Nanobody designs against a Burkholderiales HEAT repeat protein

The target is a HEAT repeat domain-containing protein from Burkholderiales, possibly a single domain of it: MTRMDEPKDVAELCAELDDSPTDETRLPLLIELLNLDGHERHEDIVFDLGLLGNPAAIPAIARAVTACFPYMDRWGNRHEFQRKCAYALARIGTPESRAVLEYLARHEDIYLRKCGEEGLSHWPLPFIKR

The starting nanobody, numbered sequentially rather than by an antibody scheme, is: EVQLVESGGGLVQPGGSLRLSCVGSGRLSSKDVMGWYRQAPGQEPEFLARILGGDRTEYADSVKGRFTISRDLAKSTVYLQMDYLKPEDTAVYYCNAILRDSFGEAWGQGTQVTVSS

In silico complex, binder last:
């Protein structure tokens, strides 16, 4: 028996994201990709999640900020990604996103602490609730 | 650091049009996000429009169909064309930028728009 409905791989998800014209279709793809290995778009993805401002992204951002994506060690962009996560949380601007920033600001890792402190110092970023 | 300067505000009669401009001090890219907000006295700021990567645009329902955002990257400028203006559009209008390669947001000083007979 041949399976016809196999899960999409990362390359297929990236292509689907590129073909998605609306925030409605983009949001679930951005959330799914943010915590997947096999692509190098994490900074762009978390930036877009911050622009969208939807609280549904908060759990994915909270996981990603502490995750290891091996290419970030090779490129040296881990700290920049962590900072972008903090700014995305500040743009989302809910009590739940603030709680993640407060957790980061108490973290044992110095870079995560700095990111949490930076996000809180810019809290809240000015925004539009739709 | 980017500085934003709005211009083009003024007094206009109901039903009239204005075009606002916002010039950035640095080079803007197609991946940067530019937007327009307004604030009337005693009210919270209101989002109006933004232009995102790929020149995607978003509008608040209150101005959809009357306002048009556009940009000219060669001039580091974003525009807001405002048509069929109403007295309720009276406010200070602010330009905003979120730069992809920077952190935080930049805001202009604002330009007054007054719609009155």
């Amino acid at each position: 028996m041949t399976r016809m409905d196999e899960p999409k791989d990362v390359a297929e998800l990236c292509a689907e994201l590129d073909d998605s014209p609306t925030d409605e279709t983009r949001l679930p793809l951005l959330i799914e990709l943010l915590n997947l290995d096999g692509h190098e778009r994490h900074e762009d993805i978390v930036f877009d999640l911050g622009l969208l401002g939807n609280p549904a992204a908060i759990p994915a951002i909270a996981r990603a900020v502490t995750a290891c994506f091996p290419y970030m060690d090779r490129w040296g962009n881990r700290h920049e990604f962590q900072r972008k996560c903090a700014y995305a949380l500040a743009r989302i601007g809910t009590p739940e996103s603030r709680a993640v920033l407060e957790y980061l600001a108490r973290h044992e890792d110095i870079y995560l602490r700095k990111c949490g402190e930076e996000g809180l110092s810019h809290w809240p970023l000015p925004f539009i609730k739709r | 650091e980017v500085q934003l300067v709005e211009s083009g505000g003024g007094l206009v009669q109901p039903g009239g049009s204005l075009r606002l401009s916002c010039v950035g001090s640095g080079r803007l890219s197609s991946k940067d996000v530019m937007g327009w907000y307004r604030q009337a006295p005693g009210q919270e700021p209101e989002f109006l429009a933004r232009i995102l990567g790929g020149d995607r645009t978003e509008y608040a329902d209150s101005v959809k169909g009357r306002f048009t955002i556009s940009r000219d990257l060669a001039k580091s400028t974003v525009y807001l064309q405002m048509d069929y203006l109403k007295p309720e559009d009276t406010a200070v209008y602010y330009c905003n930028a979120i730069l992809r390669d920077s952190f935080g947001e930049a805001w202009g000083q604002g330009t007054q728009v007054t719609v009155s007979s």

All structures and outcomes here are computed predictions, and none comes from an assay.

The first design puts glutamine in place of Leu99 and asparagine in place of Arg100, both in the nanobody's CDR3. Leu99 grazes target Phe47, while Arg100 rests on that ring and forms salt bridges with target Asp44 and Asp48. The design scores below the starting nanobody, which remains the current lead. No reliable pose emerges, perhaps because neutral asparagine cannot replace those salt bridges.

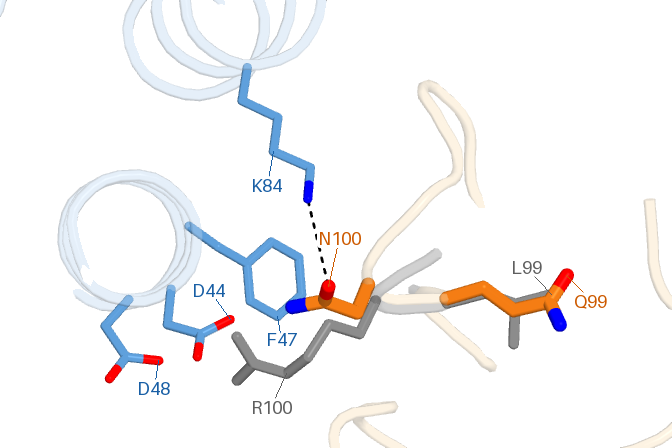
Asn100 and Gln99 near target Asp44, Phe47 and Asp48, with old side chains gray, new ones orange and target residues blue. In every panel, a dashed line is a polar contact in that particular model; the description keeps to bonds found in a majority of the models.

The next design has isoleucine in place of Val33 (CDR1), methionine in place of Leu52 (CDR2), leucine in place of Phe103 and methionine in place of Gly104 (both CDR3). On the target, Val33 and, faintly, Leu52 touch Leu51; Phe103 lies against Arg83, Lys84 and Tyr87; and Gly104 brushes Tyr87 and Arg91. Predicted binding is much weaker. The model cannot place the nanobody confidently, and no single substitution can be blamed.

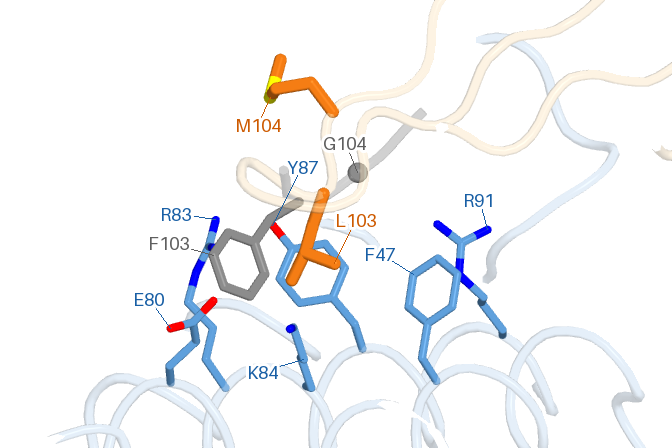
Leu103 and Met104 near target Arg83, Lys84, Tyr87 and Arg91.

Arginine in place of Gly53, a CDR2 residue without steady contact, comes with tyrosine in place of Arg100, the partner of target Asp44 and Asp48. This design is predicted to bind far more tightly and becomes the current lead. Arg53 takes over the Asp48 salt bridge, while Tyr100 packs against target Glu43, Phe47 and Lys84 and hydrogen-bonds to Asp44's side chain and backbone. Nanobody Lys31 also pairs with Asp44. The acidic patch thus keeps positive partners while gaining an aromatic neighbour, which probably outweighs lost contacts at nanobody Arg50 and Arg56.

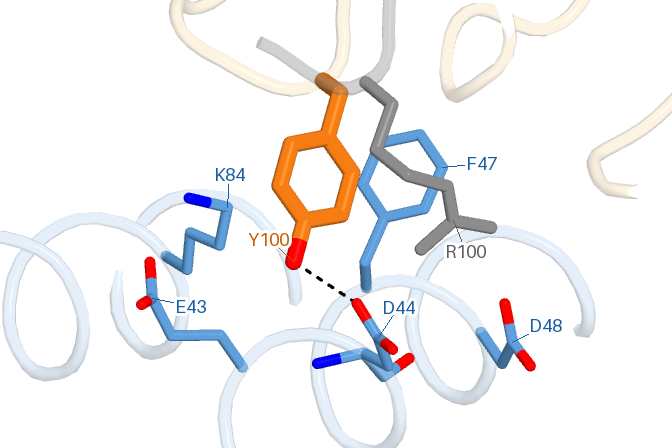
Tyrosine in place of Arg100, with target Glu43, Asp44, Phe47, Asp48 and Lys84.

Another design has valine in place of Leu99, still peripheral, and arginine in place of Tyr100, which packs and hydrogen-bonds around target Asp44. It scores far below the current lead. Arg100 recovers both salt bridges, but the pose shifts and nanobody Lys31 and Arg53 lose contacts with Asp44. The positive side chains may be competing for the same acids.

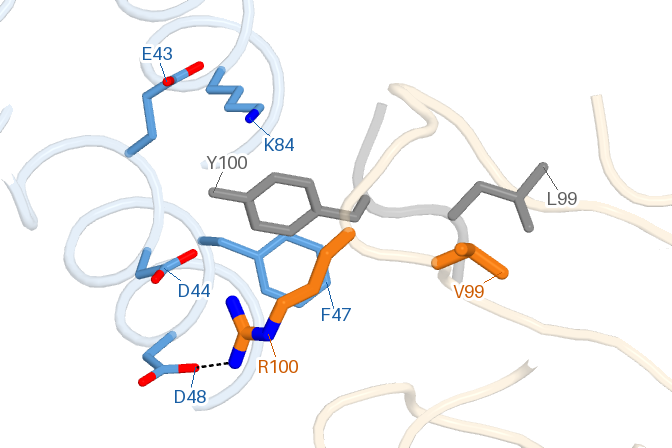
Arg100 and Val99 near target Asp44, Phe47 and Asp48.

Threonine in place of Lys31 (CDR1) and leucine in place of Tyr100 alter two partners of target Asp44. The pair is predicted to be highly damaging. No dependable pose is found, plausibly because threonine lacks the charge and leucine the hydrogen-bonding side chain.

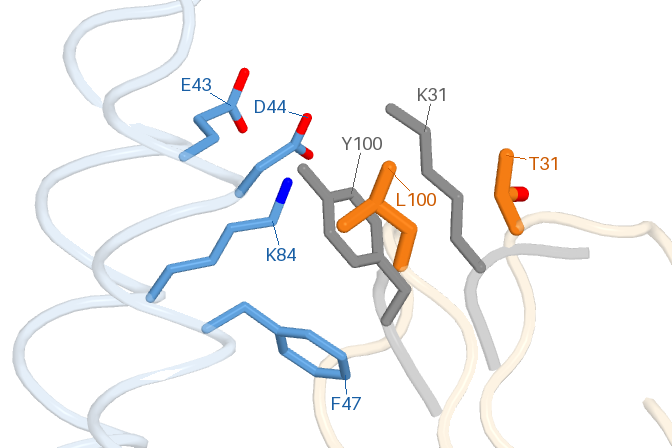
Leu100 and Thr31 near target Glu43, Asp44, Phe47 and Lys84.

With isoleucine in place of Lys31 and glutamine in place of Arg53, the substitutions fall on residues salt-bridged to target Asp44 and Asp48 respectively. The design is much less likely to bind, by the model. Its placement is uncertain, suggesting that Tyr100 needs positive charge alongside it.

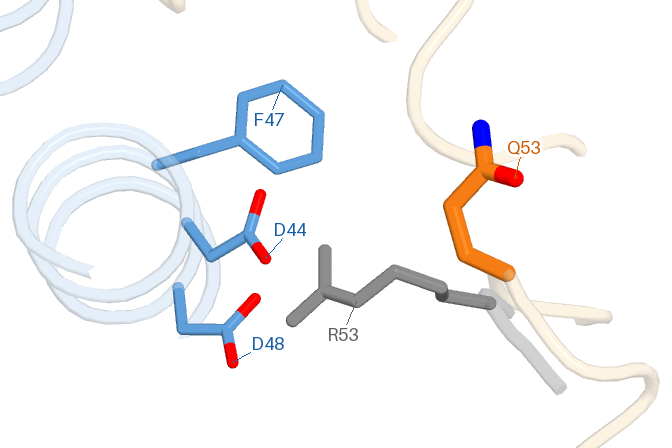
Glutamine in place of Arg53, laid onto the earlier pose, with target Asp44, Phe47 and Asp48.

Arginine in place of Tyr100, the hydrogen-bonding partner of target Asp44, now accompanies alanine in place of Gly104, which skims target Tyr87, Arg91 and Leu125. The result scores far below the current lead. The pose shifts again, and Arg100 bridges only to Asp44. Two similar results with different companion substitutions point to the tyrosine's loss as the likely cause.

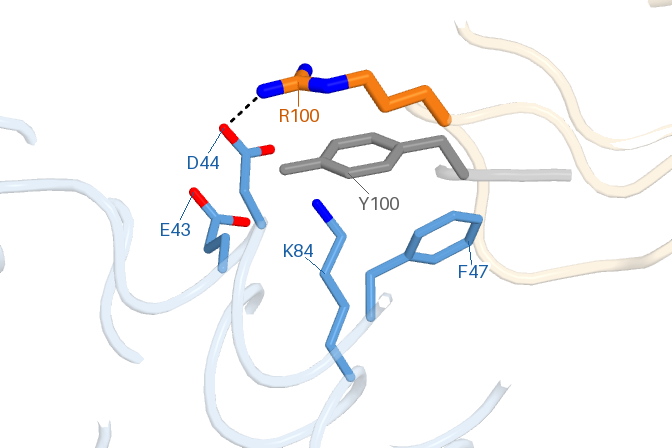
Arginine in place of Tyr100, with target Glu43, Asp44, Phe47 and Lys84.

The following design has glutamate in place of Tyr100, beside target Glu43, Asp44 and Lys84, and serine in place of Ala106, a CDR3 residue without steady contact. It is predicted to be strongly deleterious. Glu100 gains a salt bridge with Lys84, but repulsion from the two acids and the loss of ring packing probably cost more.

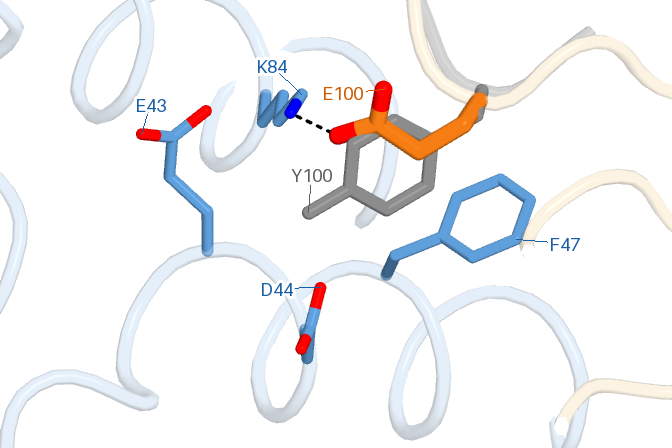
Glutamate in place of Tyr100, with target Glu43, Asp44, Phe47 and Lys84.

Serine in place of Arg53, which contacts target Asp44 and Asp48, is paired with threonine in place of Ser102, which lightly touches target Arg83 and Tyr87. Binding is predicted to weaken. Thr102 keeps the same light contacts while Ser53 holds none, so the missing arginine is the likelier explanation.

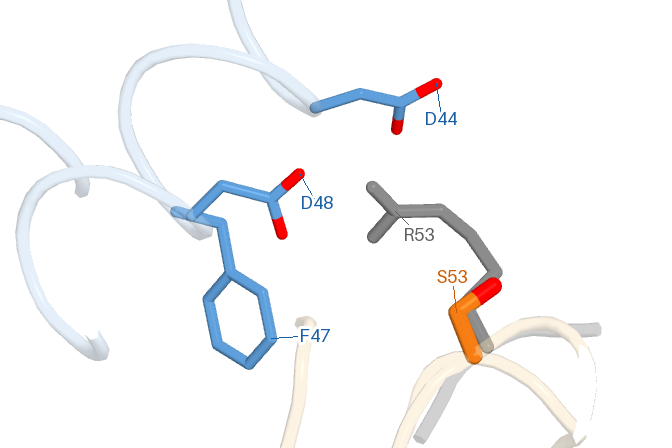
Serine in place of Arg53, with target Asp44, Phe47 and Asp48.

One design combines arginine in place of Lys31, aspartate in place of Arg50 (CDR2), leucine in place of Phe103 and serine in place of Ala106. On the target, Lys31 pairs with Asp44, Arg50 grazes Leu51, Phe103 lies against Arg83, Tyr87, Glu118 and His122, and Ala106 has no steady partner. The combination is predicted to be advantageous and becomes the current lead. Asp50 pairs with target Arg130, Leu103 nestles among target Phe47, Arg83, Lys84 and Tyr87, and Arg31 only brushes Phe47. Nanobody Ser102 gains a backbone hydrogen bond to Arg83, and Glu105 a salt bridge with target Arg91. A better-seated CDR3 may contribute, though no substitution is isolated.

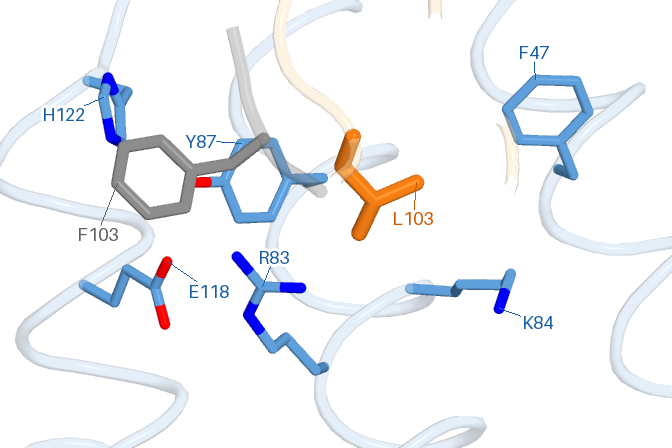
Leucine in place of Phe103, with target Phe47, Arg83, Lys84, Tyr87, Glu118 and His122.

Asparagine in place of Arg53, now bridging both target Asp44 and Asp48, comes with isoleucine in place of Leu103, which fills the hollow beside target Phe47. The design scores below the current lead. Asn53 makes no lasting contact, Ile103 moves toward target Glu118 and His122, and nanobody Asp101 approaches target Glu43 and Glu80. Lost salt bridges and added repulsion could both matter.

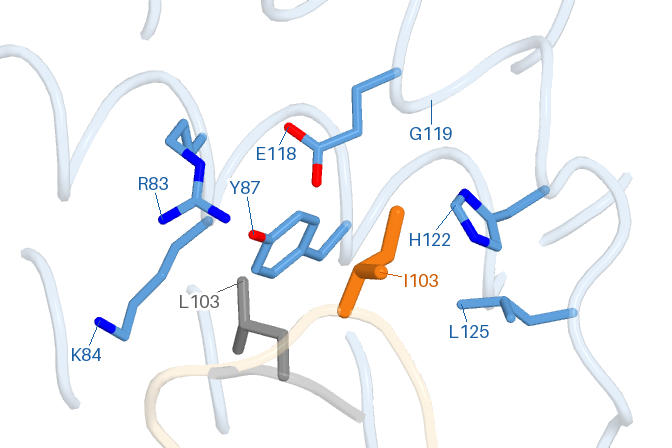
Isoleucine in place of Leu103, with target Tyr87, Glu118 and His122.

The next design has asparagine in place of Arg31, glycine in place of Arg53, and serine in place of both Ile98 (CDR3) and Leu103. All but Arg53, which holds the target's aspartates, touch target Phe47, and Ile98 also meets target Arg91. Predicted binding is much weaker. No convincing pose remains, presumably because charge and hydrophobic packing go together.

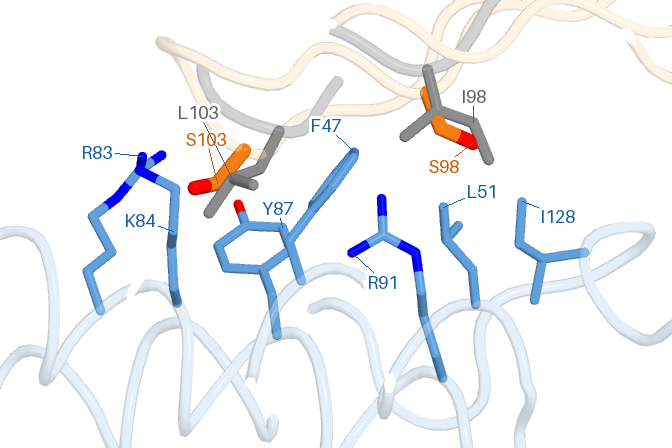
Ser103 and Ser98 near target Phe47, Leu51, Tyr87 and Arg91.

Serine in place of Arg53 and phenylalanine in place of Leu103 change the residues facing the target's aspartates and its hollow. By the model, this design is far less likely to bind. Ser53 has no stable partner, Phe103 packs only against target Tyr87, and Ser102 loses its hydrogen bond, so both sites appear to suffer.

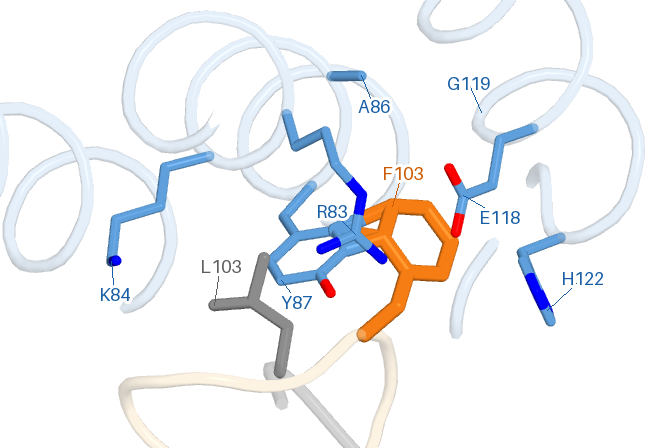
Phenylalanine in place of Leu103, with target Arg83, Lys84 and Tyr87.

At those same two sites, another design has histidine in place of Arg53 and isoleucine in place of Leu103. It scores far below the current lead. Histidine, shorter and mostly uncharged, makes no steady contact. Ile103 again leaves target Phe47 for His122, perhaps because it branches closer to the backbone than leucine does.

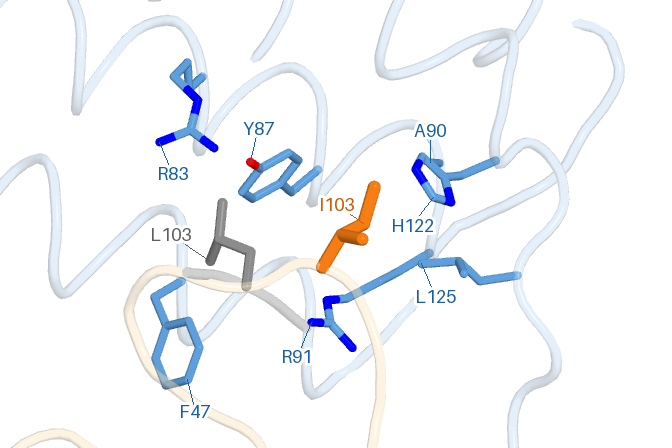
Isoleucine in place of Leu103, with target Phe47, Tyr87, Arg91 and His122.

Leucine in place of Arg31 and tyrosine in place of Leu99, both grazing target Phe47, join tyrosine in place of salt-bridging Arg53 and valine in place of hollow-filling Leu103. The set is predicted to be very damaging. Leu31 and Tyr99 stay peripheral, Tyr53 finds no partner, and Val103 loses Phe47. The last two changes are the likelier causes.

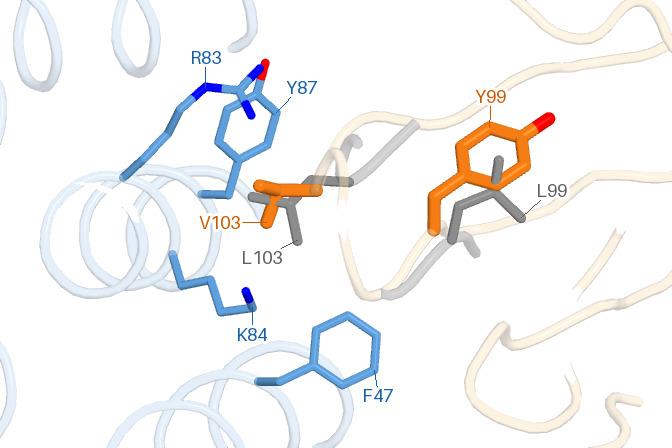
Val103 and Tyr99 near target Phe47, Arg83, Lys84 and Tyr87.

Proline in place of Leu52, which skims target Leu51 and Arg130, accompanies methionine in place of Tyr100, hydrogen-bonded to target Asp44 and Lys84. The design is predicted to bind much more weakly. Met100 packs against the same residues without the hydrogen bonds, suggesting that bulk is insufficient, although proline may also distort CDR2.

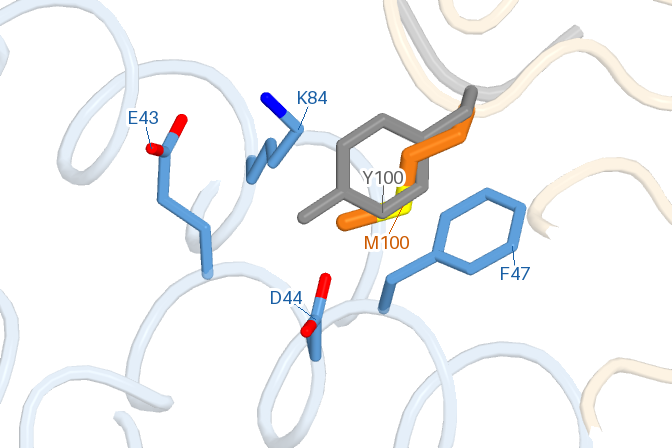
Methionine in place of Tyr100, with target Glu43, Asp44, Phe47 and Lys84.

A further design has glycine in place of Arg53, leucine in place of Glu58 (CDR2), phenylalanine in place of Leu103 and alanine in place of Ser106. Arg53 and Leu103 hold their usual sites, Glu58 lies near target Asp23, and Ser106 has no steady contact. It scores far below the current lead. Phe103 packs against target Glu80, Arg83, Lys84 and Tyr87 but misses Phe47. Removing Glu58's like charge apparently cannot offset this and the lost salt bridges.

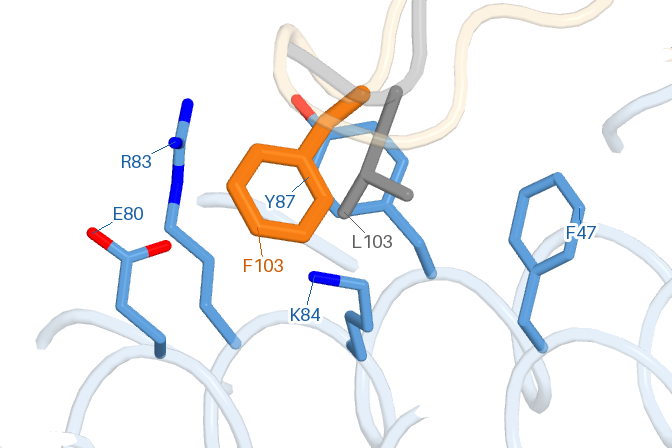
Phenylalanine in place of Leu103, with target Phe47, Glu80, Arg83, Lys84 and Tyr87.

Leucine in place of Val33, which packs against target Phe47 and Leu51, comes with alanine in place of Asp50, the partner of target Arg130. The pair is predicted to be beneficial and is carried forward. Leu33 spans target Leu51 and Phe127, which Ala50 also brushes. Nanobody Tyr37 hydrogen-bonds to the backbone of target Ile128, and Glu58 meets target Lys129. Hydrophobic contact with this loop may outweigh the salt bridges lost at positions 50 and 105.

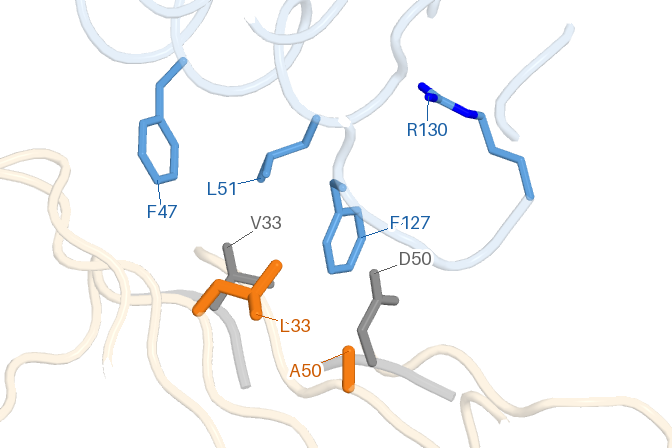
Leu33 and Ala50 near target Phe47, Leu51, Phe127 and Arg130.

That design is the best overall, scoring far above the start with a confidently predicted interface. It carries Arg31, Leu33, Ala50, Arg53, Tyr100, Leu103 and Ser106: EVQLVESGGGLVQPGGSLRLSCVGSGRLSSRDLMGWYRQAPGQEPEFLAAILRGDRTEYADSVKGRFTISRDLAKSTVYLQMDYLKPEDTAVYYCNAILYDSLGESWGQGTQVTVSS

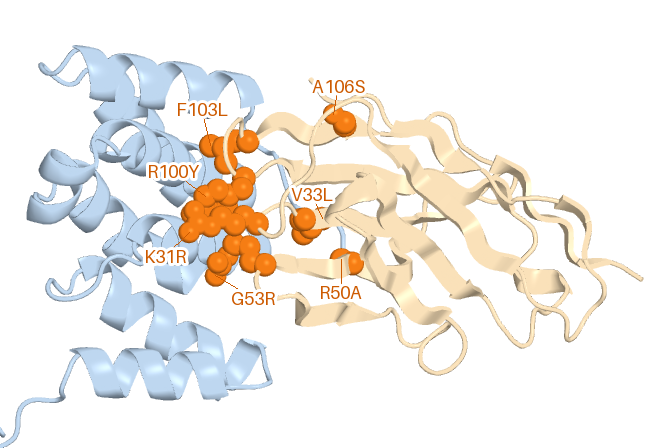
The final complex, with the target pale blue, the nanobody pale orange and side chains that differ from the start as orange spheres.

The predictions favor positive charge facing the target's helical Asp44 and Asp48, supplied by nanobody Arg53 and supported by lysine or arginine at 31. They favor tyrosine at 100, which both packs and hydrogen-bonds; leucine at 103, among target Phe47, Arg83, Lys84 and Tyr87; and hydrophobic residues at 33 and 98, beside target Phe127. Nanobody Tyr37 and Glu58 complete the hold on that loop. Because substitutions always come in groups, each preference is an inference. The predictions argue against neutral residues at 53, against an acid, arginine or nonpolar chain in place of Tyr100, and, less firmly, against side chains at 103 that lose contact with target Phe47.